# Designing a minibinder against a bacterial ASCH domain protein

The target is an ASCH domain-containing protein from Bacteria, and the sequence used may be only one domain of it. ASCH domains are generally thought to take part in RNA recognition.

Target sequence: MSVAVQPPLHKANVGSSSLKKYVLTLSKNFMSTHPKAGQPTNFFIKVQQGEKIHTIRGNYELWQKRISEINNGKAVLCIREWSGKPYRSAQTELMQLNKVGLQKIEWTPLGWFIDGVESDVRTKKLARNDGLSLEDFAAWFKGGIVMEDKYNMEPMAIIHFTDFRY

The site combines an apolar surface with charged surroundings. Helical residues L134, A138, A139, F141 and I145 lie near the strand tryptophans W107 and W112, with P109 and L110 in a neighbouring loop. R122, K124 and K142 supply positive charge, and E135 supplies negative charge.

The binder is an 83-residue minibinder and the first incumbent. Its helices 1 and 3 make most of the contacts: L14, L15, L18 and F19 on helix 1, and a long face of helix 3 running from Y60 to E78.

Starting binder sequence: DDDDDDDNKKEFELLIKLFKYPQSIKLKGDKVEMKTKDGTYIFNLEQLKEARGSGLFEDYKIQFYLQLIYEVMLDMQEEKKKQ

A model of the two together, with the target as the first chain:
């Protein structure tokens, strides 16, 4: 019997067979630095409905390594949310993905760069695909920018839940 | 398609409320008037594009704000070309 699918992908048996799990936690509520602090994001249902088709996270190199392992069958991505306060409550798992897209995104004064190439992508399209209005995305992004120097931010990862690419 | 122009105007107004950076920023037809402590600037679309990367404003939050305004202005121009 061929077991190329059985041991790592046959099923998720606790304690007998498991793939490495990388957790991606969706914010249930807007964070304290956001104008809508405490209001629900509805990211969980937006992912289920296909409205939120990606998320944008810092530390591109970390996610590059993780996503390589996921796409090579050595890990799965677990999309979860906290049932209450972050790090103070249980997590609810929405889904597991064994195929995930990755693109590098950078903001500069000249605009967005995706995978190192200047892009004409509208910020509102990035926001919509991230499950946010332009205003909410801008407020979140403004508070979350990590600058490498005065004019350049650290590269971020667009983590794609679908086959869509920029 | 006046409804599409109204949506872009609403988006512009929400953005200026969000960032509250300049002493005054207004949409005047197809131009943006920006009043700062260093003077009043009036940008058409091409001038706004040039201002984004020129170093005219050193604060990255202002530059990000200018990119969003430029994008809304592009959407307005594209909607007018469809009409």
């Amino acid at each position: 019997m061929s077991v190329a699918v059985q041991p790592p992908l046959h099923k998720a048996n606790v304690g007998s067979s498991s793939l490495k799990k990388y957790v991606l936690t969706l914010s249930k509520n807007f964070m304290s630095t956001h104008p809508k602090a405490g209001q629900p994001t509805n990211f969980f249902i937006k992912v289920q409905q296909g409205e939120k088709i990606h998320t944008i996270r810092g530390n591109y190199e970390l996610w590059q390594k993780r996503i390589s392992e996921i796409n090579n069958g050595k890990a799965v991505l677990c999309i979860r949310e906290w049932s209450g306060k972050p790090y103070r409550s249980a997590q609810t798992e929405l889904m597991q993905l064994n195929k995930v897209g990755l693109q590098k995104i950078e903001w500069t004064p000249l605009g967005w760069f995706i995978d190192g190439v200047e892009s004409d992508v509208r910020t509102k399209k990035l926001a919509r695909n991230d499950g946010l209005s332009l205003e909410d995305f801008a407020a979140w992004f403004k508070g979350g920018i990590v600058m490498e120097d005065k004019y350049n931010m650290e590269p971020m990862a667009i983590i794609h839940f679908t086959d869509f690419r920029y | 398609d006046d409804d599409d122009d109204d949506d872009n105007k609403k988006e512009f107004e929400l953005l200026i409320k969000l960032f509250k950076y300049p002493q005054s920023i207004k949409l005047k037809g197809d131009k943006v008037e920006m009043k700062t402590k260093d003077g009043t600037y009036i940008f058409n679309l091409e001038q706004l594009k040039e201002a984004r990367g020129s170093g005219l404003f050193e604060d990255y939050k202002i530059q990000f704000y200018l990119q969003l305004i430029y994008e809304v202005m592009l959407d307005m121009q594209e909607e007018k070309k469809k009409q």

All the structures and binding verdicts below were computed; none was measured.

## 1. F64W and L68I

Given F64W and L68I, the candidate was expected to surpass the starting design in binding the target. Both replacements were carried forward. Both sit on helix 3. F64 had packed on W107, W112, A138 and F141; W64 kept these, added F137, K142 and I145, and hydrogen-bonded to the backbone of A138. L68 had touched T123, and I68 also reached L134 and A138. The broader apolar contact may explain the gain, but the two effects cannot be separated.

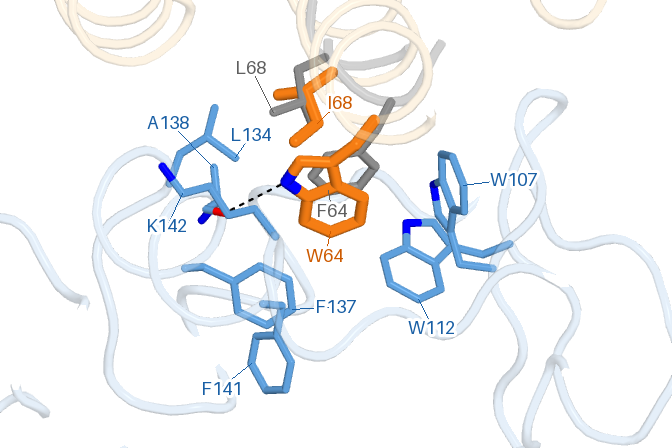
Close-up of F64W and L68I (old side chains gray, new ones orange, target residues blue) beside W107, W112, L134, F137, A138, F141 and K142. Throughout, dashed lines are the polar contacts of just the one model drawn; the text counts only contacts that most of the models share.

## 2. R52V and Y65E

The predicted verdict on R52V with Y65E was reduced binding, so the incumbent stayed. On helix 2, the R52 side chain had hydrogen-bonded to the backbone of L110 and packed on that residue; V52 packed only on P109. On helix 3, Y65 had packed on K142, and E65 added a salt bridge to it. Valine cannot make the lost hydrogen bond, which may have outweighed the new salt bridge.

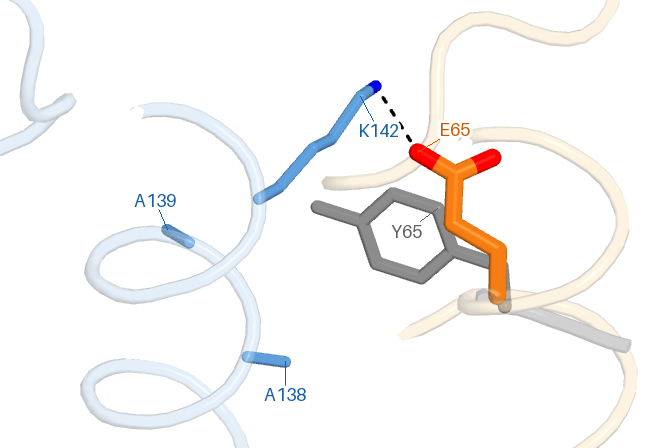
Close-up of Y65E with target residues A138, A139 and K142.

## 3. Y60P and K61Q

Predicted affinity for the target following Y60P and K61Q, with the incumbent as reference, was maintained, and the incumbent was kept. At the start of helix 3, Y60 had packed on M147, whereas P60 met V146, D149 and K150. K61 had no steady contact, and Q61 packed on K142. Meanwhile W64 lost F137. These modest exchanges may simply have balanced out.

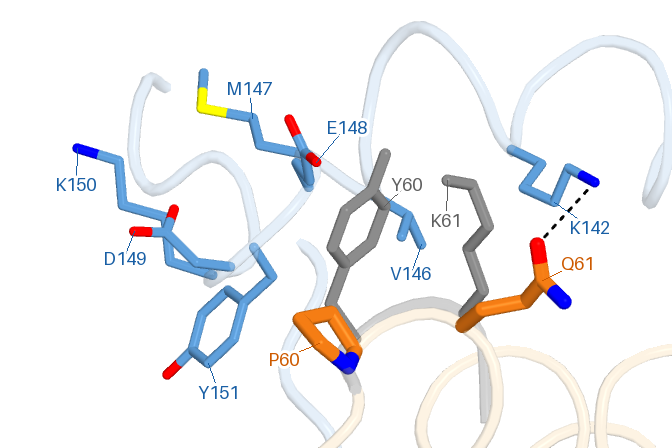
Close-up of Y60P and K61Q with target residues K142, V146, M147, E148, D149, K150 and Y151.

## 4. L14D, W64F and V72I

Under L14D, W64F and V72I, interaction with the target was modelled as disfavoured, and none was adopted. L14, on helix 1, had packed on E135; D14 set a negative charge beside that acid. F64 gave up F137, K142 and the hydrogen bond to A138, while I72, on helix 3, gained packing on L134. Repulsion between D14 and E135 is a plausible contributor, though three replacements came together.

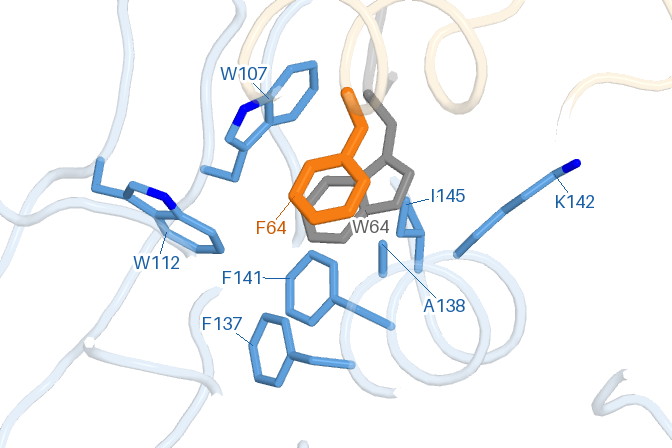
Close-up of W64F with target residues W107, W112, F137, A138, F141, K142 and I145.

## 5. W64F, Y65L and I68L

Given W64F, Y65L and I68L, the candidate was predicted to surpass the incumbent, and it took over that role. F64 again lacked the hydrogen bond to A138 and the contacts with F137 and K142. L65 lost the packing on K142, and L68 kept only T123. The listed contacts therefore do not explain the gain. With positions 64 and 68 back to their original residues, the new incumbent differed from the starting design only by Y65L.

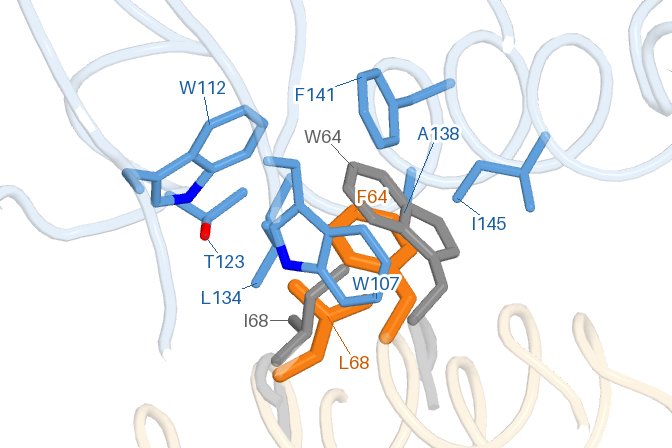
Close-up of W64F and I68L with target residues W107, W112, T123, L134, A138, F141 and I145.

## 6. G53W and D75W

The predicted verdict on G53W with D75W was essentially unchanged binding, and the incumbent was retained. On helix 2, G53 had only grazed P109 and L110, while W53 packed on both. On helix 3, D75 had formed salt bridges with R122 and K124; W75 kept little more than a brush with R122. New apolar contact in one place may have offset lost charge pairing in the other.

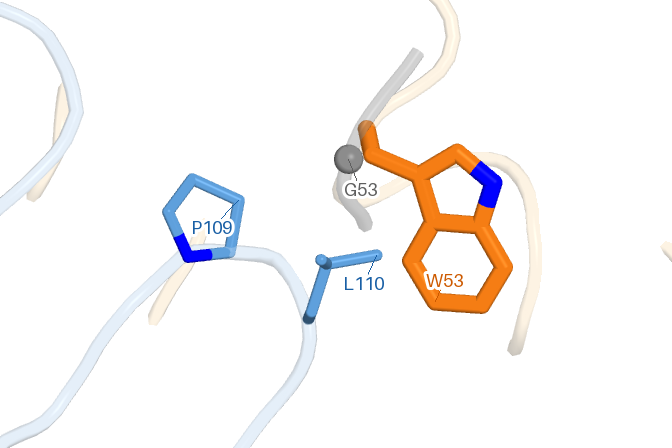
Close-up of G53W with target residues P109 and L110.

## 7. L68E and E71K

Predicted affinity following L68E and E71K, relative to the incumbent, decreased sharply, and both were dropped. On helix 3, L68 had packed on T123, and E68 hydrogen-bonded to it instead. E71 had hydrogen-bonded to T123 and packed on R122; K71 turned to the backbones of S119 and V121 and packed on D120 and R122. The binder shifted on the target, and E11 lost L134. Placing a lysine beside R122 probably did not help, since both are positive.

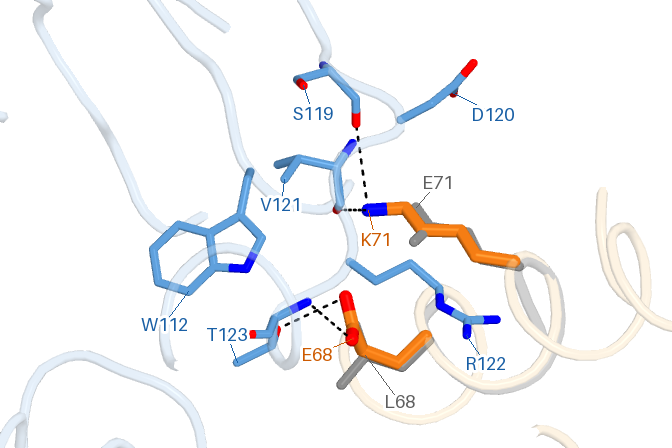
Close-up of E71K and L68E, with the old binder laid onto the new pose, and target residues W112, S119, D120, V121, R122 and T123.

## 8. F19W and R52V

Under F19W and R52V, interaction with the target was predicted to be strongly disfavoured, and the incumbent stood. On helix 1, F19 had packed on K142, and W19 added A138. At position 52, both arginine and valine made only marginal contact with P109 and L110 in these models. The neighbouring L18 lost K142. Such small changes do not account for so large a drop.

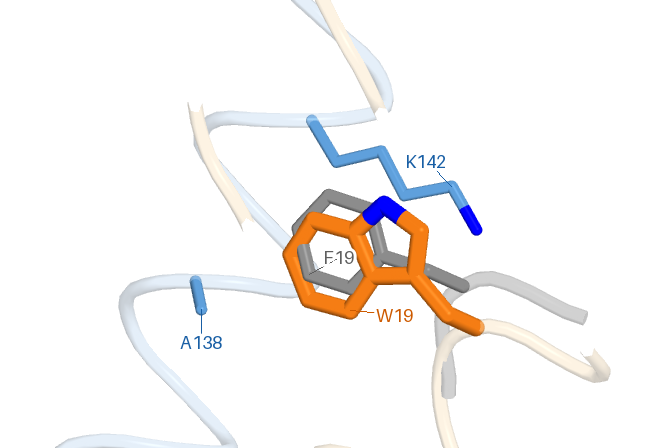
Close-up of F19W with target residues A138 and K142.

## 9. R52M and D75Q

Given R52M and D75Q, the candidate was expected to fall far short of the incumbent, which remained in place. R52 had lightly touched P109 and L110, and D75 had bridged to R122 and K124. With M52 and Q75, the prediction no longer settled on a reliable placement, so no new contacts can be read. Neutral glutamine cannot form those salt bridges, but D75W had also lost them without a predicted penalty, so the cause remains open.

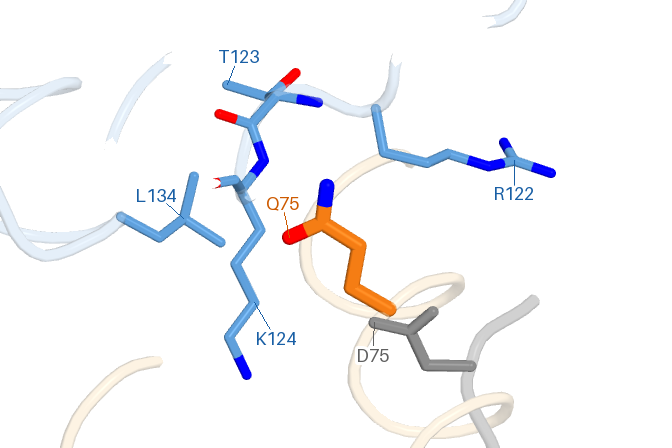
Close-up of D75Q with target residues R122, T123, K124 and L134.

## 10. R52I, K61G and D75E

The predicted verdict on R52I, K61G and D75E was strongly reduced binding, and none was kept. I52 only grazed P109. On helix 3, K61 had packed on K142, a contact G61 lost for want of a side chain. E75 held its salt bridge with K124 but not the one with R122. The binder also shifted. Because E75 kept the negative charge, the other two replacements are the likelier suspects, though nothing here separates them.

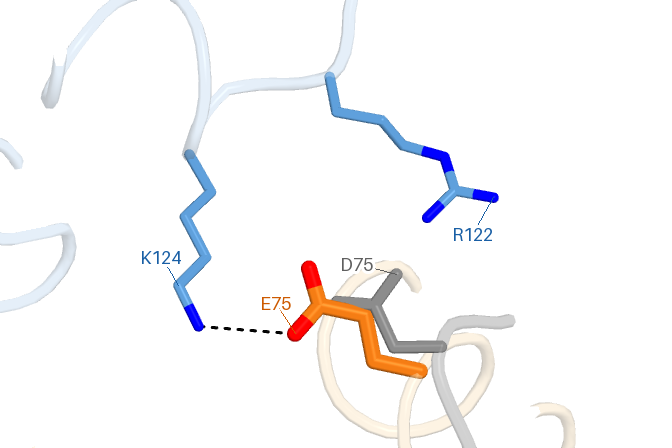
Close-up of D75E with target residues R122 and K124.

## 11. Y60P and D75E

Predicted affinity following Y60P and D75E, with the incumbent as reference, increased, and both were carried forward. P60 packed on W107, as Y60 had. E75 kept the salt bridge with K124 and gave up the one with R122, while F64 lost W112. Nothing in these contacts accounts for the gain, and the two replacements cannot be credited separately.

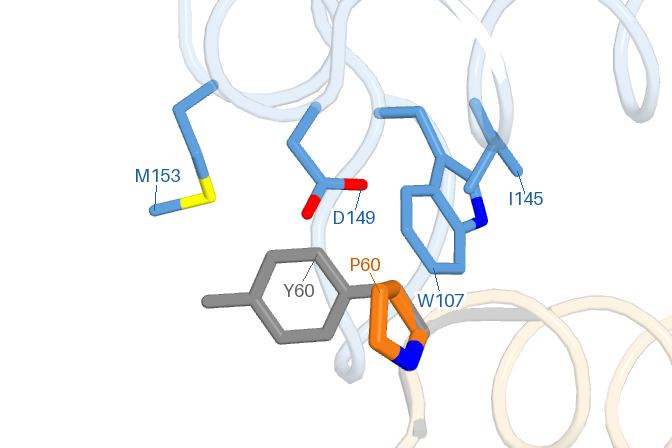
Close-up of Y60P with target residues W107, I145, D149 and M153.

## 12. Y21E, F64W and K80R

Under Y21E, F64W and K80R, interaction with the target was modelled as strongly disfavoured, leaving the incumbent unchanged. Position 21, in a loop, and position 80, on helix 3, had no steady contact before or after. F64 had packed on W107, A138, F141 and I145. W64 gained W112, F137, K142 and a hydrogen bond to the backbone of A138, but lost F141 and I145. The binder shifted, and P60 and Q67 lost W107. The bulkier tryptophan may have disturbed its neighbours.

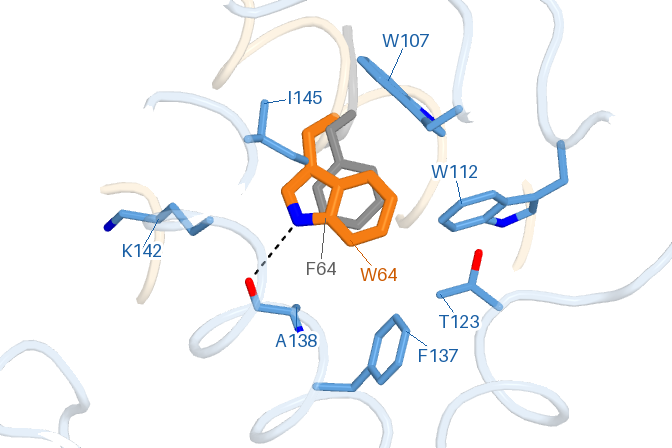
Close-up of F64W with target residues W107, W112, T123, F137, A138, K142 and I145.

## 13. R52I, K61Q and F64W

Given R52I, K61Q and F64W, the candidate was predicted to fall far short of the incumbent, and it was set aside. R52 had hydrogen-bonded to the backbone of L110, K61 had packed on K142, I145 and V146, and F64 had filled its apolar pocket. The prediction gave no dependable placement for the new version. Isoleucine cannot replace arginine's hydrogen bond, which may be part of the reason.

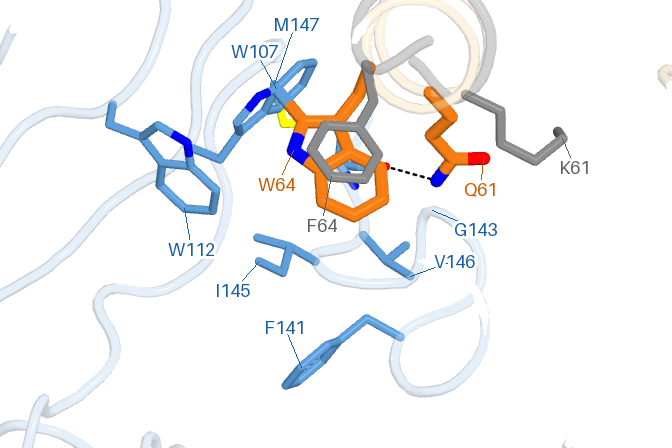
Close-up of F64W and K61Q with target residues W107, W112, F141, G143, I145, V146 and M147.

## 14. R52I, E58K and V72I

The predicted verdict on R52I, E58K and V72I was strongly reduced binding, so the incumbent persisted. E58, in the loop before helix 3, had no steady contact, and V72 only skimmed L134. R52, by contrast, held the backbone of L110. Again the binder could not be placed with confidence. Losing that hydrogen bond is the most visible change, though it came in company.

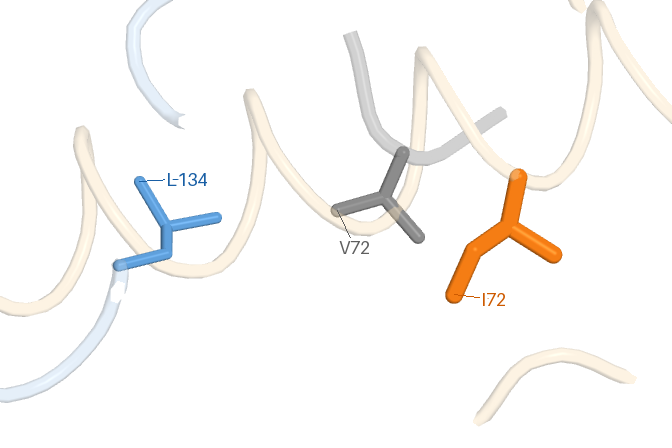
Close-up of V72I, with the variant laid onto the earlier design's pose, and target residue L134.

## 15. Q63L and F64W

Predicted affinity following Q63L and F64W, relative to the incumbent, decreased, and neither was adopted. On helix 3, L63 packed on W107 and P109 just as Q63 had. W64 kept the contacts of F64, added W112, T123 and F137, and hydrogen-bonded to the backbone of A138. P60, however, moved from W107 to K150. The larger ring may have gained its contacts at its neighbour's expense.

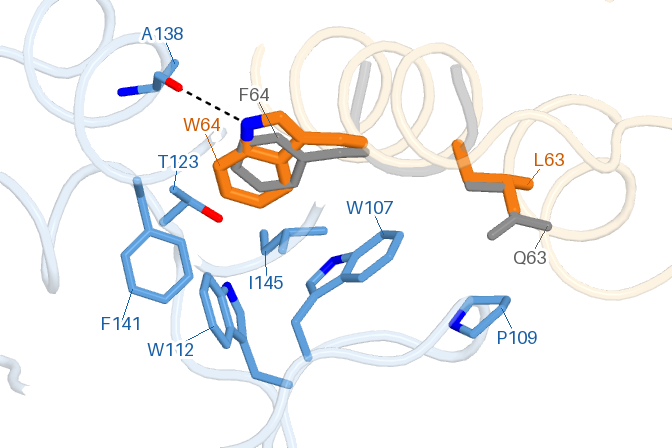
Close-up of F64W and Q63L with target residues W107, P109, W112, T123, A138, F141 and I145.

## 16. N44T and F64W

Under N44T and F64W, interaction with the target was predicted to be strongly disfavoured, and the incumbent held. Position 44, in a loop, touched nothing steadily with either residue. W64 packed on W107 and W112 but lost A138, F141 and I145, while P60 and Q63 both lost W107. The loss of apolar contact fits the predicted drop.

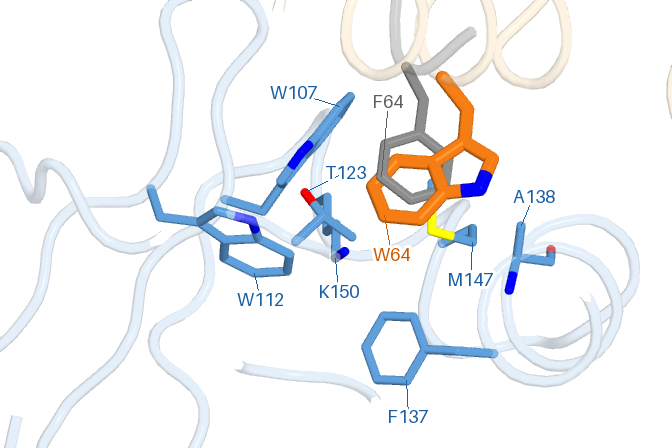
Close-up of F64W with target residues W107, W112, T123, F137, A138, M147 and K150.

## 17. L14D and R52I

Given L14D and R52I, the candidate was expected to fall far short of the incumbent, which was kept. L14 had packed on E135, and R52 had hydrogen-bonded to the backbone of L110. No trustworthy placement emerged for the pair. An aspartate facing E135 and an isoleucine unable to hydrogen-bond through its side chain are both plausible liabilities, but their shares are unknown.

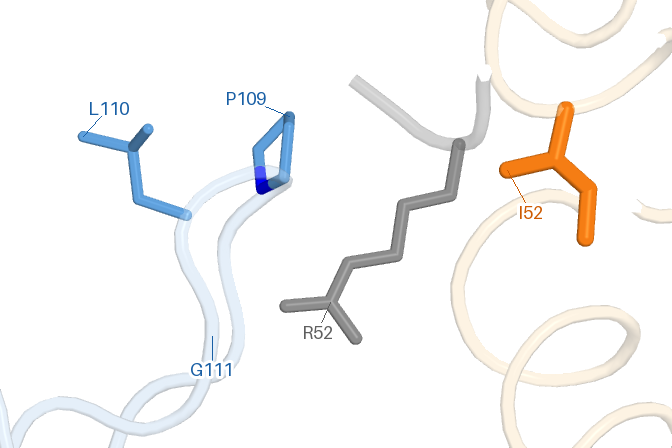
Close-up of R52I with target residues P109, L110 and G111.

## 18. L14D and F64W

The predicted verdict on L14D with F64W was reduced binding, and neither was carried forward. D14 lost the packing on E135 and left two negative charges close together. W64 spread widely, adding W112, T123, F137 and K142 as well as the hydrogen bond to A138, yet P60 again lost W107. The charge clash may have contributed.

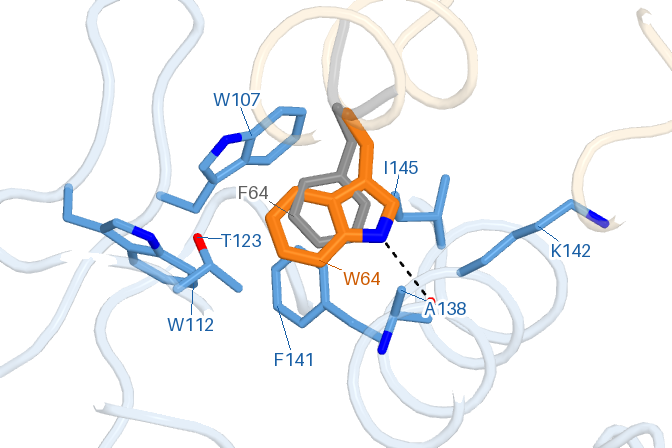
Close-up of F64W with target residues W107, W112, T123, A138, F141, K142 and I145.

## The final design

The last incumbent, and so the overall best, carried Y60P, Y65L and D75E relative to the starting design. It was predicted to bind far better than that design.

Final binder sequence: DDDDDDDNKKEFELLIKLFKYPQSIKLKGDKVEMKTKDGTYIFNLEQLKEARGSGLFEDPKIQFLLQLIYEVMLEMQEEKKKQ

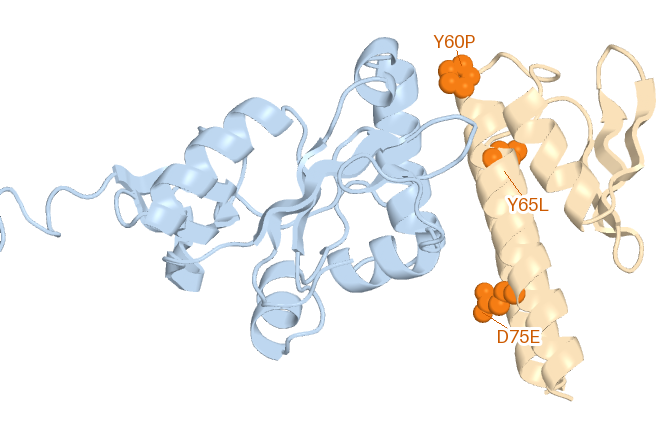
The whole final complex, target pale blue and binder pale orange, with the side chains that differ from the start as orange spheres.

## What this target wants from a binder

The predictions favor an apolar core on helix 3. F64 sits against W107, A138, F141 and I145, with P60 and Q63 also packing near W107. Tryptophan at 64 accompanied an early gain, but every candidate that combined it with P60 was predicted to be worse, even where it made more contacts. More contact is not automatically better here.

Around that core, the predictions favor acidic side chains facing the positive residues: E11 and E75 toward K124, and E78 toward R122. E71 holds T123 and packs on R122, and lysine there, tested alongside L68E, went with a large predicted loss. The charge at 75 is less certain, since D75W with G53W came out level.

At position 14, a leucine beside E135 is favored over aspartate, which accompanied a decline each time. At 52, arginine is the safer choice: valine, isoleucine and methionine all came with predicted losses, though never alone. Leucine at 65 appears helpful despite making no steady contact.

The things to avoid are negative charge near E135, positive charge near R122, and extra bulk at 64 that costs its neighbours their hold on W107.